# Shaping a minibinder against acetylglutamate kinase

Acetylglutamate kinase is a bacterial enzyme of arginine biosynthesis. The site considered here spans several helices and a neighboring strand, where hydrophobic side chains sit among charged ones.

Target sequence: MDLRPDRRLHPHQRRLHDVSGSGPLVVKVGGSTLGAADTTFHDIAMLDRAGERPIVVHGGGAEASRWLDAMGIESRFIDGLRATDERALPVIVAVFAGLVNKRIVSALNAAGARAAGLSGADGRTLECEQRRPELGFVGTPVAAHPEAVLALRDAGFVPVVSPVGYVPNEDGDQLVNVNADEAAGWIASAVDARELVFLTDVEGVRGADDAVIPELDAASVGDLRDRGVIAGGMIPKTDACLLAAELGVPSHIIDGREAGALLDREGRGTVFPPANG

Starting binder, 74 residues: NEFLERLRELVRHRMPGVSDEELEAIMELMRRYLEKSNTKNAKRWVYHAVLLPGYDGITPEEFIKKLEERIRKQ

The predicted pose of the binder on its target:
Amino acid sequence: MDLRPDRRLHPHQRRLHDVSGSGPLVVKVGGSTLGAADTTFHDIAMLDRAGERPIVVHGGGAEASRWLDAMGIESRFIDGLRATDERALPVIVAVFAGLVNKRIVSALNAAGARAAGLSGADGRTLECEQRRPELGFVGTPVAAHPEAVLALRDAGFVPVVSPVGYVPNEDGDQLVNVNADEAAGWIASAVDARELVFLTDVEGVRGADDAVIPELDAASVGDLRDRGVIAGGMIPKTDACLLAAELGVPSHIIDGREAGALLDREGRGTVFPPANG
Amino acid sequence: NEFLERLRELVRHRMPGVSDEELEAIMELMRRYLEKSNTKNAKRWVYHAVLLPGYDGITPEEFIKKLEERIRKQ
């Protein structure tokens, strides 16, 4: 079976009758390409033409680190999360919602999509509360409101969402840095995604024997986490997959370094099937 | 229902020191929060809150207080 169809329906031809029945593919990408063989943006554009109408959520940690270093602001990480004080926050917002976001938009446009960038603050999409005081302006989601994202999608754009949220405040919302994997899970469940796909620089979630685990659920993730097998950046990624799965959205963690990975993902990486109910 | 039973198992797994009394208090607060808010955001938040890595070291008593605060904000 060819996962890259040669005959493609124009995205606009399906819009009138199929908004809820063809739920979007949500793709989480890093802030940069995963190497010379990474075809992700061409694959997203191809999927958009085929009627999948994807939504992109992205990270940008490496670029944020480079900019903070250039400005003389030390990057500090607590439990794998970037501490974000009043000096760092404007840089992080500008890098994520500006530079990285527009690079991805530009790459998608060059690949033949019509991409439109926004953040979790735009349209009050990703409502947060402060995660922990020692992390500073780092948020954890408490609600997702997908209307702005879906409005762009319904208009024929590929939405590109940066991981910046907001904490409501009477005097104006406080912008916060949000873990990109958490943002992707919340957005995928909020838009009733058909599937959530994480394109990563690893082959999938590895077990204690260092073999890729083809399928995981909440109990298995819990056990592997308790044993230290799931650690670091894989924790928020697997938790995002579990959240999506509990809300009916299957998830997939795959190796984005290989050409065509997004198009040809069956039998690769780690799958999180949807929970019953 | 099945969602609440999956939540119970997840809480017990993520808070292995939780007493039966504390677990029932947590489950009652989660039920009340979900009843007060008939939205998918309430389900997302309840499940995410149990998964949240930033709650490392949180006690059942502290988690109960967090749930009570969320209910008041509704």

Structures and outcomes here are all computed, so read every effect on binding as a prediction. Each mutant is compared with the parent, the best design up to that point.

## Helices 1 and 3

The first mutant changes E to L at position 2 and F to W at position 3, and it seems in the model to bind less strongly than the parent. Binder F3 rests against target E246, while E2 only grazes target N276. Neither replacement keeps a steady contact, and binder H48 loses its hydrogen bond to target T140.

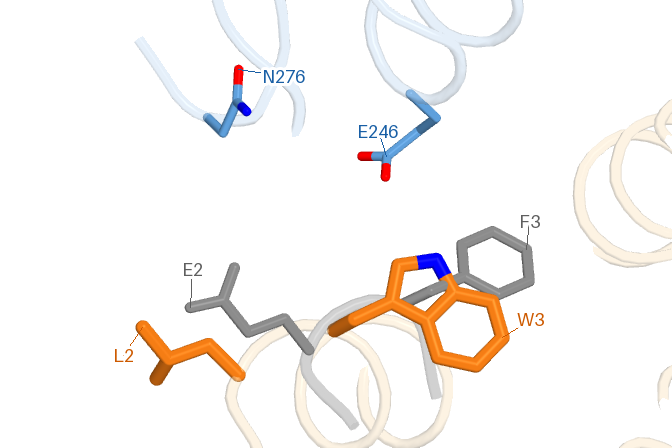
F to W at position 3 and E to L at position 2 near target E246 and N276, with old side chains gray, new ones orange and target residues blue. Each close-up shows one of several predicted models, with close polar atoms joined by dashes; the text counts only contacts that most of the models share.

Bearing R to M at position 44, Y to D at 47, L to M at 52 and R to Q at 70, the binder has about the same predicted strength. M44 keeps arginine's contacts with target W186, S189, A190 and L247 but not its hydrogen bonds, suggesting that the long, greasy stem matters. D47 still meets target L243 and E246, M52 shifts to target E182 and D239, and Q70 leaves target V142. The parent stays.

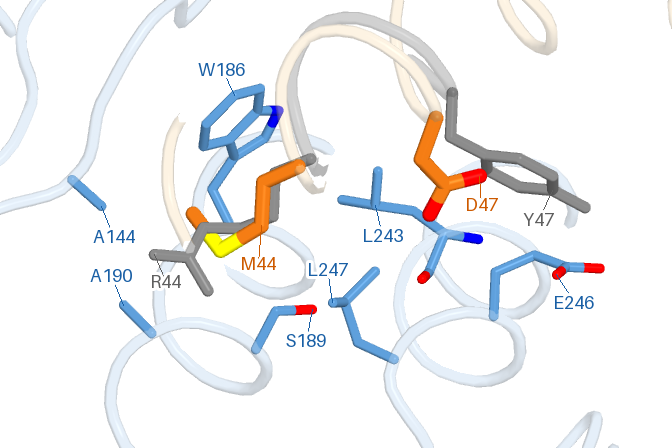
R to M at position 44 and Y to D at position 47, with target W186, S189, L243 and E246.

After H to I at position 13 and K to M at 43, the binder is predicted to hold on more tightly. H13 forms hydrogen bonds to target G222 and D226, whereas I13 settles against target A218 and A219, a small nonpolar patch that plausibly suits it. M43 loses lysine's contact with target L247 in this model. Both mutations carry forward.

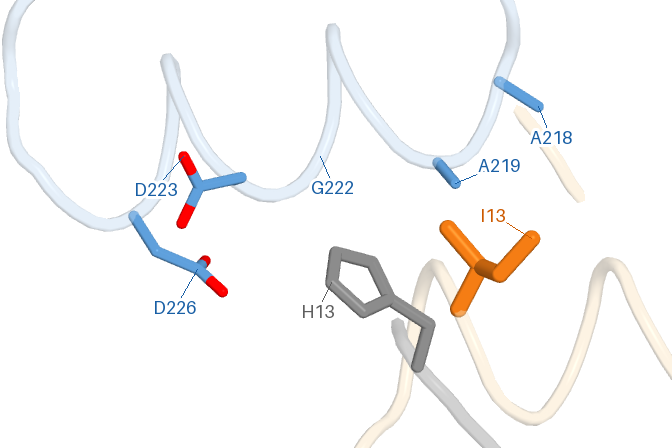
H to I at position 13, with target A218, A219, G222 and D226.

With R to M at position 14 and W to F at 45, modeled binding appears far weaker. In the parent, binder R14 forms a salt bridge with target D239, and W45 lies against target V142 and W186. The mutant yields no reliable bound arrangement, so its contacts cannot be read.

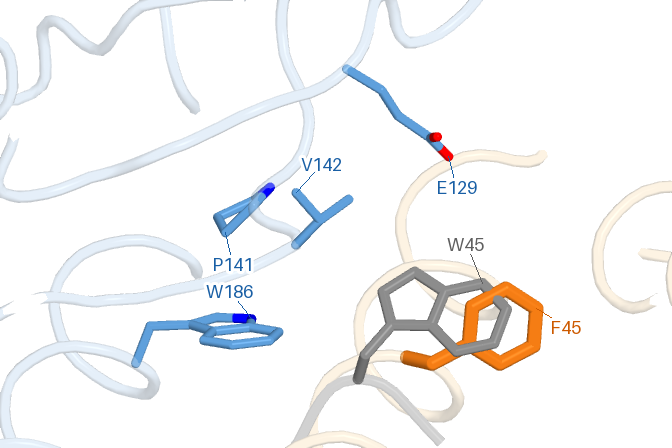
W to F at position 45, laid onto the parent's pose, with target V142 and W186.

## Around target D239 and R131

Carrying R to V at position 14 and Y to Q at 55, the binder is expected to bind far less strongly. V14 gives up the salt bridge to target D239. Q55 trades tyrosine's packing against target L81 and R131 for hydrogen bonds to R131 and D239, while the bond from binder H48 to target T140 disappears. Losing R14 is a plausible cause, though it is never tested alone.

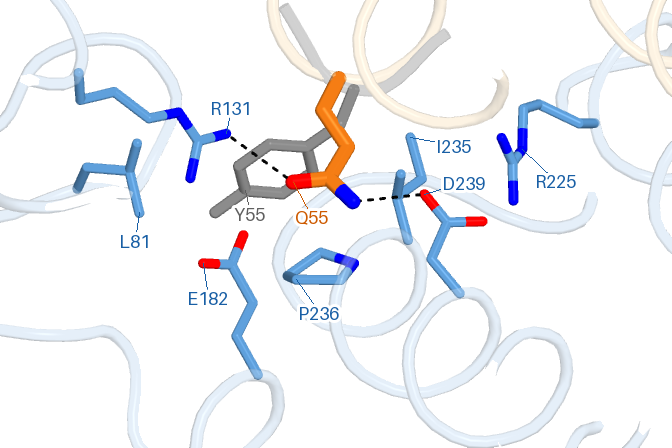
Y to Q at position 55, with target L81, R131, I235, P236 and D239.

After S to A at position 37 and Y to R at 55, the predicted grip is tighter than the parent's. Position 37 has no steady target contact either way. R55 leaves tyrosine's contacts to lie against target D79, and its backbone forms a hydrogen bond with target R225. A positive side chain may suit the acidic residues nearby. This mutant becomes the parent.

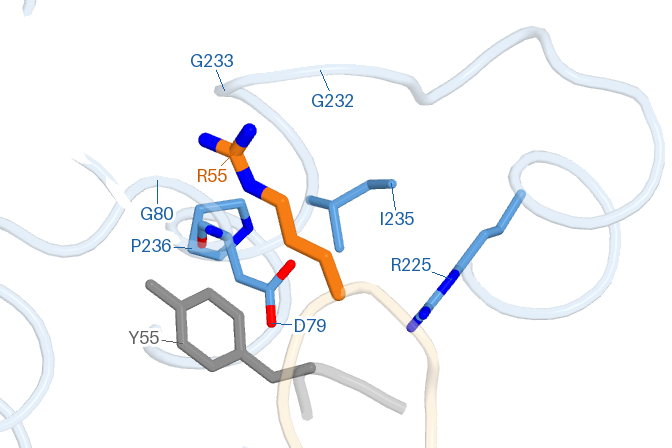
Y to R at position 55, with target D79, R225, I235 and P236.

A mutant with N to E at position 41 and L to F at 51 is predicted to bind far less strongly. Binder N41 forms a hydrogen bond to the backbone of target A144, which E41 loses, perhaps because glutamate has no side-chain donor. Position 51 keeps target L242 but exchanges L243 and E246 for D239, so the ring may fit differently.

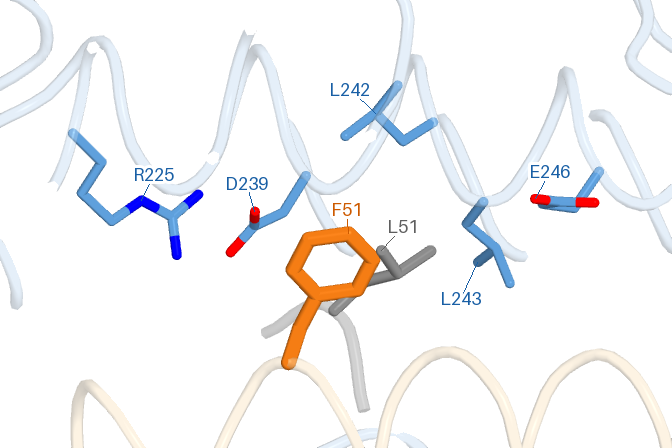
L to F at position 51, with target D239, L242, L243 and E246.

Bearing E to A at position 9, D to E at 56, I to M at 58 and K to R at 66, the binder has stronger computed binding. D56 sits near the like charge of target D79, whereas the longer E56 forms salt bridges with target R131 and R132. The other mutated positions make no steady contact, making E56 the likeliest contributor, though it is not isolated. All four are kept.

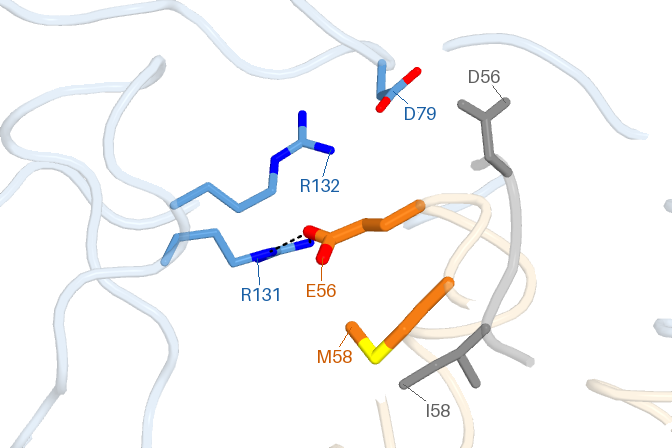
D to E at position 56 and I to M at position 58, with target D79, R131 and R132.

## The face from target V142 to L247

After E to Q at position 2, K to R at 40, Y to K at 47 and E to T at 56, the modeled hold is far looser. T56 loses the salt bridges to target R131 and R132. K47 gains backbone hydrogen bonds but abandons target L242 and L243. R40 pairs with target D192, apparently too little to compensate, and Q2 makes no steady contact.

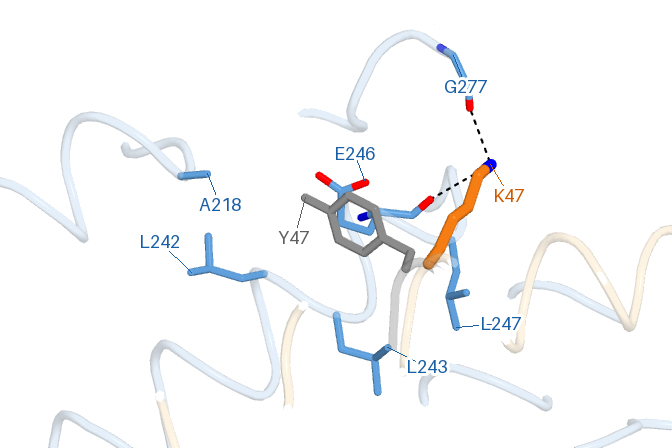
Y to K at position 47, with target L242, L243, E246 and G277.

With F to H at position 3, R to N at 6, I to A at 13 and N to E at 41, predicted binding is far weaker. H3 and N6 only brush target E246, ending the salt bridge made by binder R6. A13 no longer reaches target A218 and A219, and E41 again misses the backbone of target A144. Any of these losses could matter.

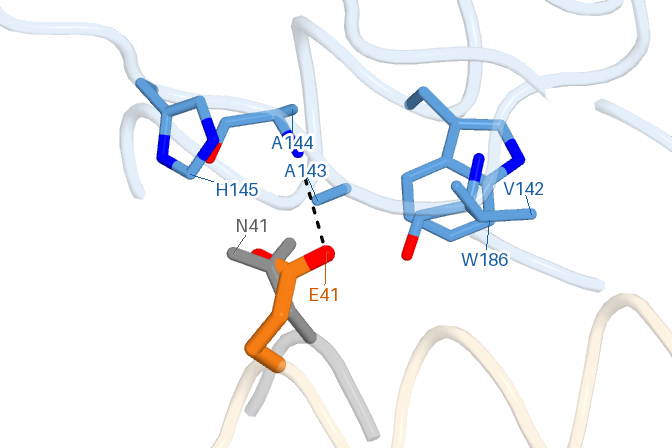
N to E at position 41, with target V142, A143, A144 and H145.

Bearing K to Q at position 40 and W to F at 45, the binder is expected to bind far less strongly. Position 40 gives up only a faint contact with target D192, and F45 still meets target V142, so the direct contacts explain little. Binder H48 does lose its bond to target T140, hinting that tryptophan's bulk helps seat the helix.

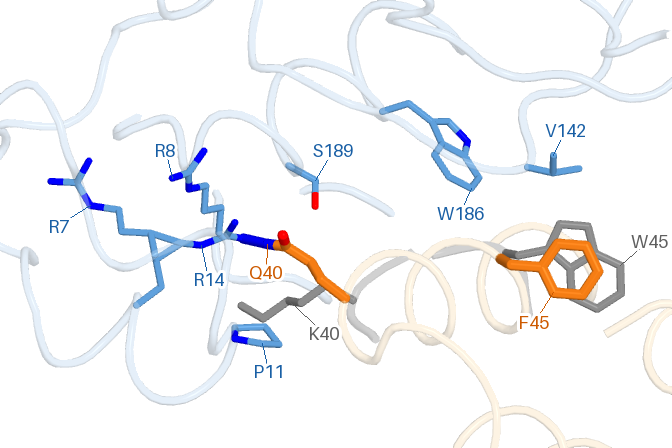
W to F at position 45 and K to Q at position 40, with target residues including V142, W186 and S189.

After R to E at position 32 and Y to V at 47, the binder is predicted to hold about as tightly as the parent, which stays. Position 32 makes no steady contact. V47 retains target L243 and E246 and adds L247, while binder L51 picks up L242 and L243. The aromatic ring therefore looks dispensable.

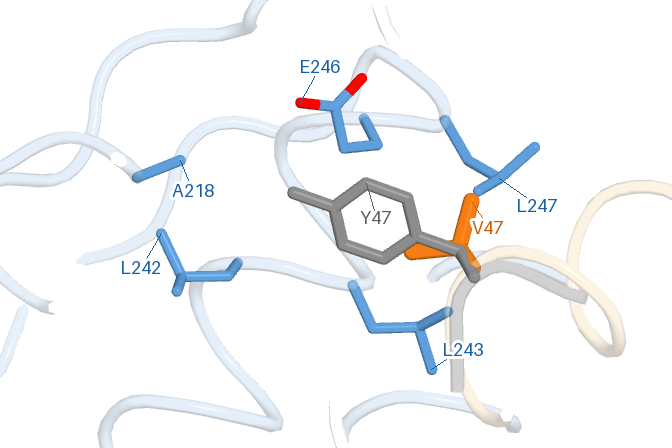
Y to V at position 47, with target L242, L243, E246 and L247.

Combining E to Q at position 2, N to R at 41, Y to G at 47 and L to F at 51 gives far weaker predicted binding. No dependable complex emerges, leaving the cause uncertain. Glycine removes the side chain that meets target L243 and may destabilize the helix, while R41 replaces the asparagine bonded to target A144.

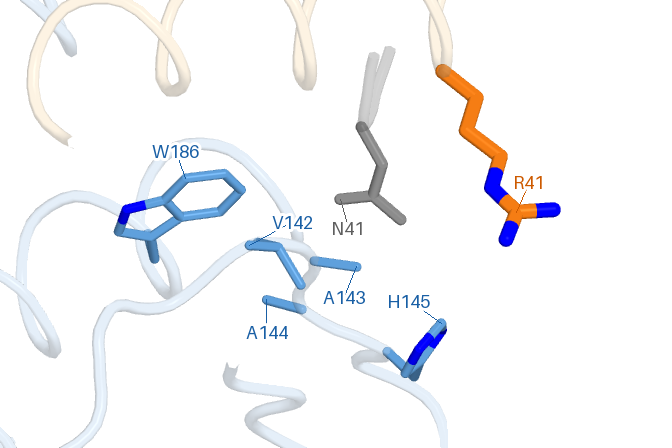
N to R at position 41, with target V142, A143, A144 and H145.

Bearing I to L at position 13 and R to Y at 44, the binder has far weaker computed binding. L13 keeps target A219 but loses A218. Y44 retains most of arginine's contacts, yet binder H48 parts from target T140 and E182. A rigid ring may disturb the helix where flexible methionine does not, although L13 could also contribute.

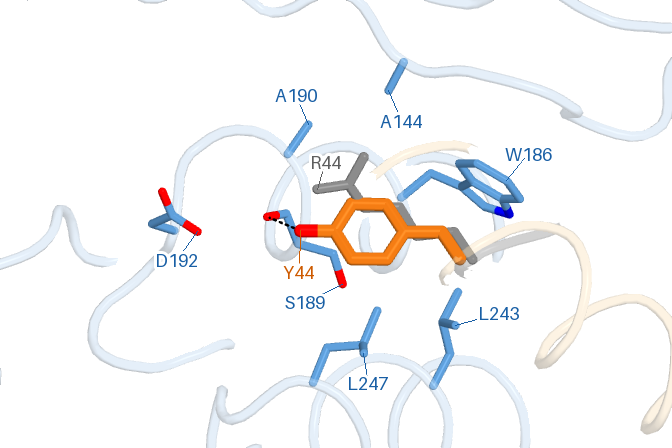
R to Y at position 44, with target W186, S189, A190 and L247.

## What this target wants from a binder

The best design is the eighth mutant, carrying A9, I13, A37, M43, R55, E56, M58 and R66. It is predicted to bind far more strongly than the start, with a confidently modeled interface.

Final sequence: NEFLERLRALVRIRMPGVSDEELEAIMELMRRYLEKANTKNAMRWVYHAVLLPGREGMTPEEFIKRLEERIRKQ

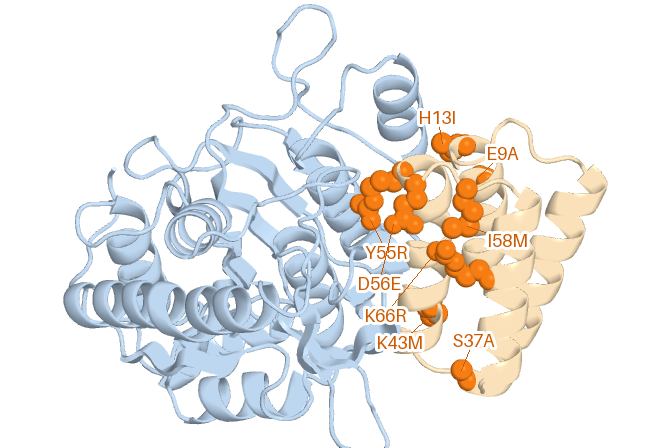
The final complex, with the target pale blue, the binder pale orange and side chains that differ from the start as orange spheres.

Since mutations always come in groups, each positional preference is an inference. In binder helix 3, the predictions favor N41 for the backbone of target A144, W45 against target V142, and H48 bonded to target T140. Position 44 appears to need a long, flexible side chain across target W186. Position 47 seems to accept Y, V or D, which all keep contact with target L243.

In helix 1, they favor F3 and R6 beside target E246, and I13 on target A218 and A219. Complementary charges complete the interface: binder R14 pairs with target D239, and binder E56 with target R131 and R132. In the final model, binder R55 also bridges target E182 and D239.

The predictions argue against replacing R14 or N41, shrinking W45, placing Y at 44 or F at 51, and using K or G at 47.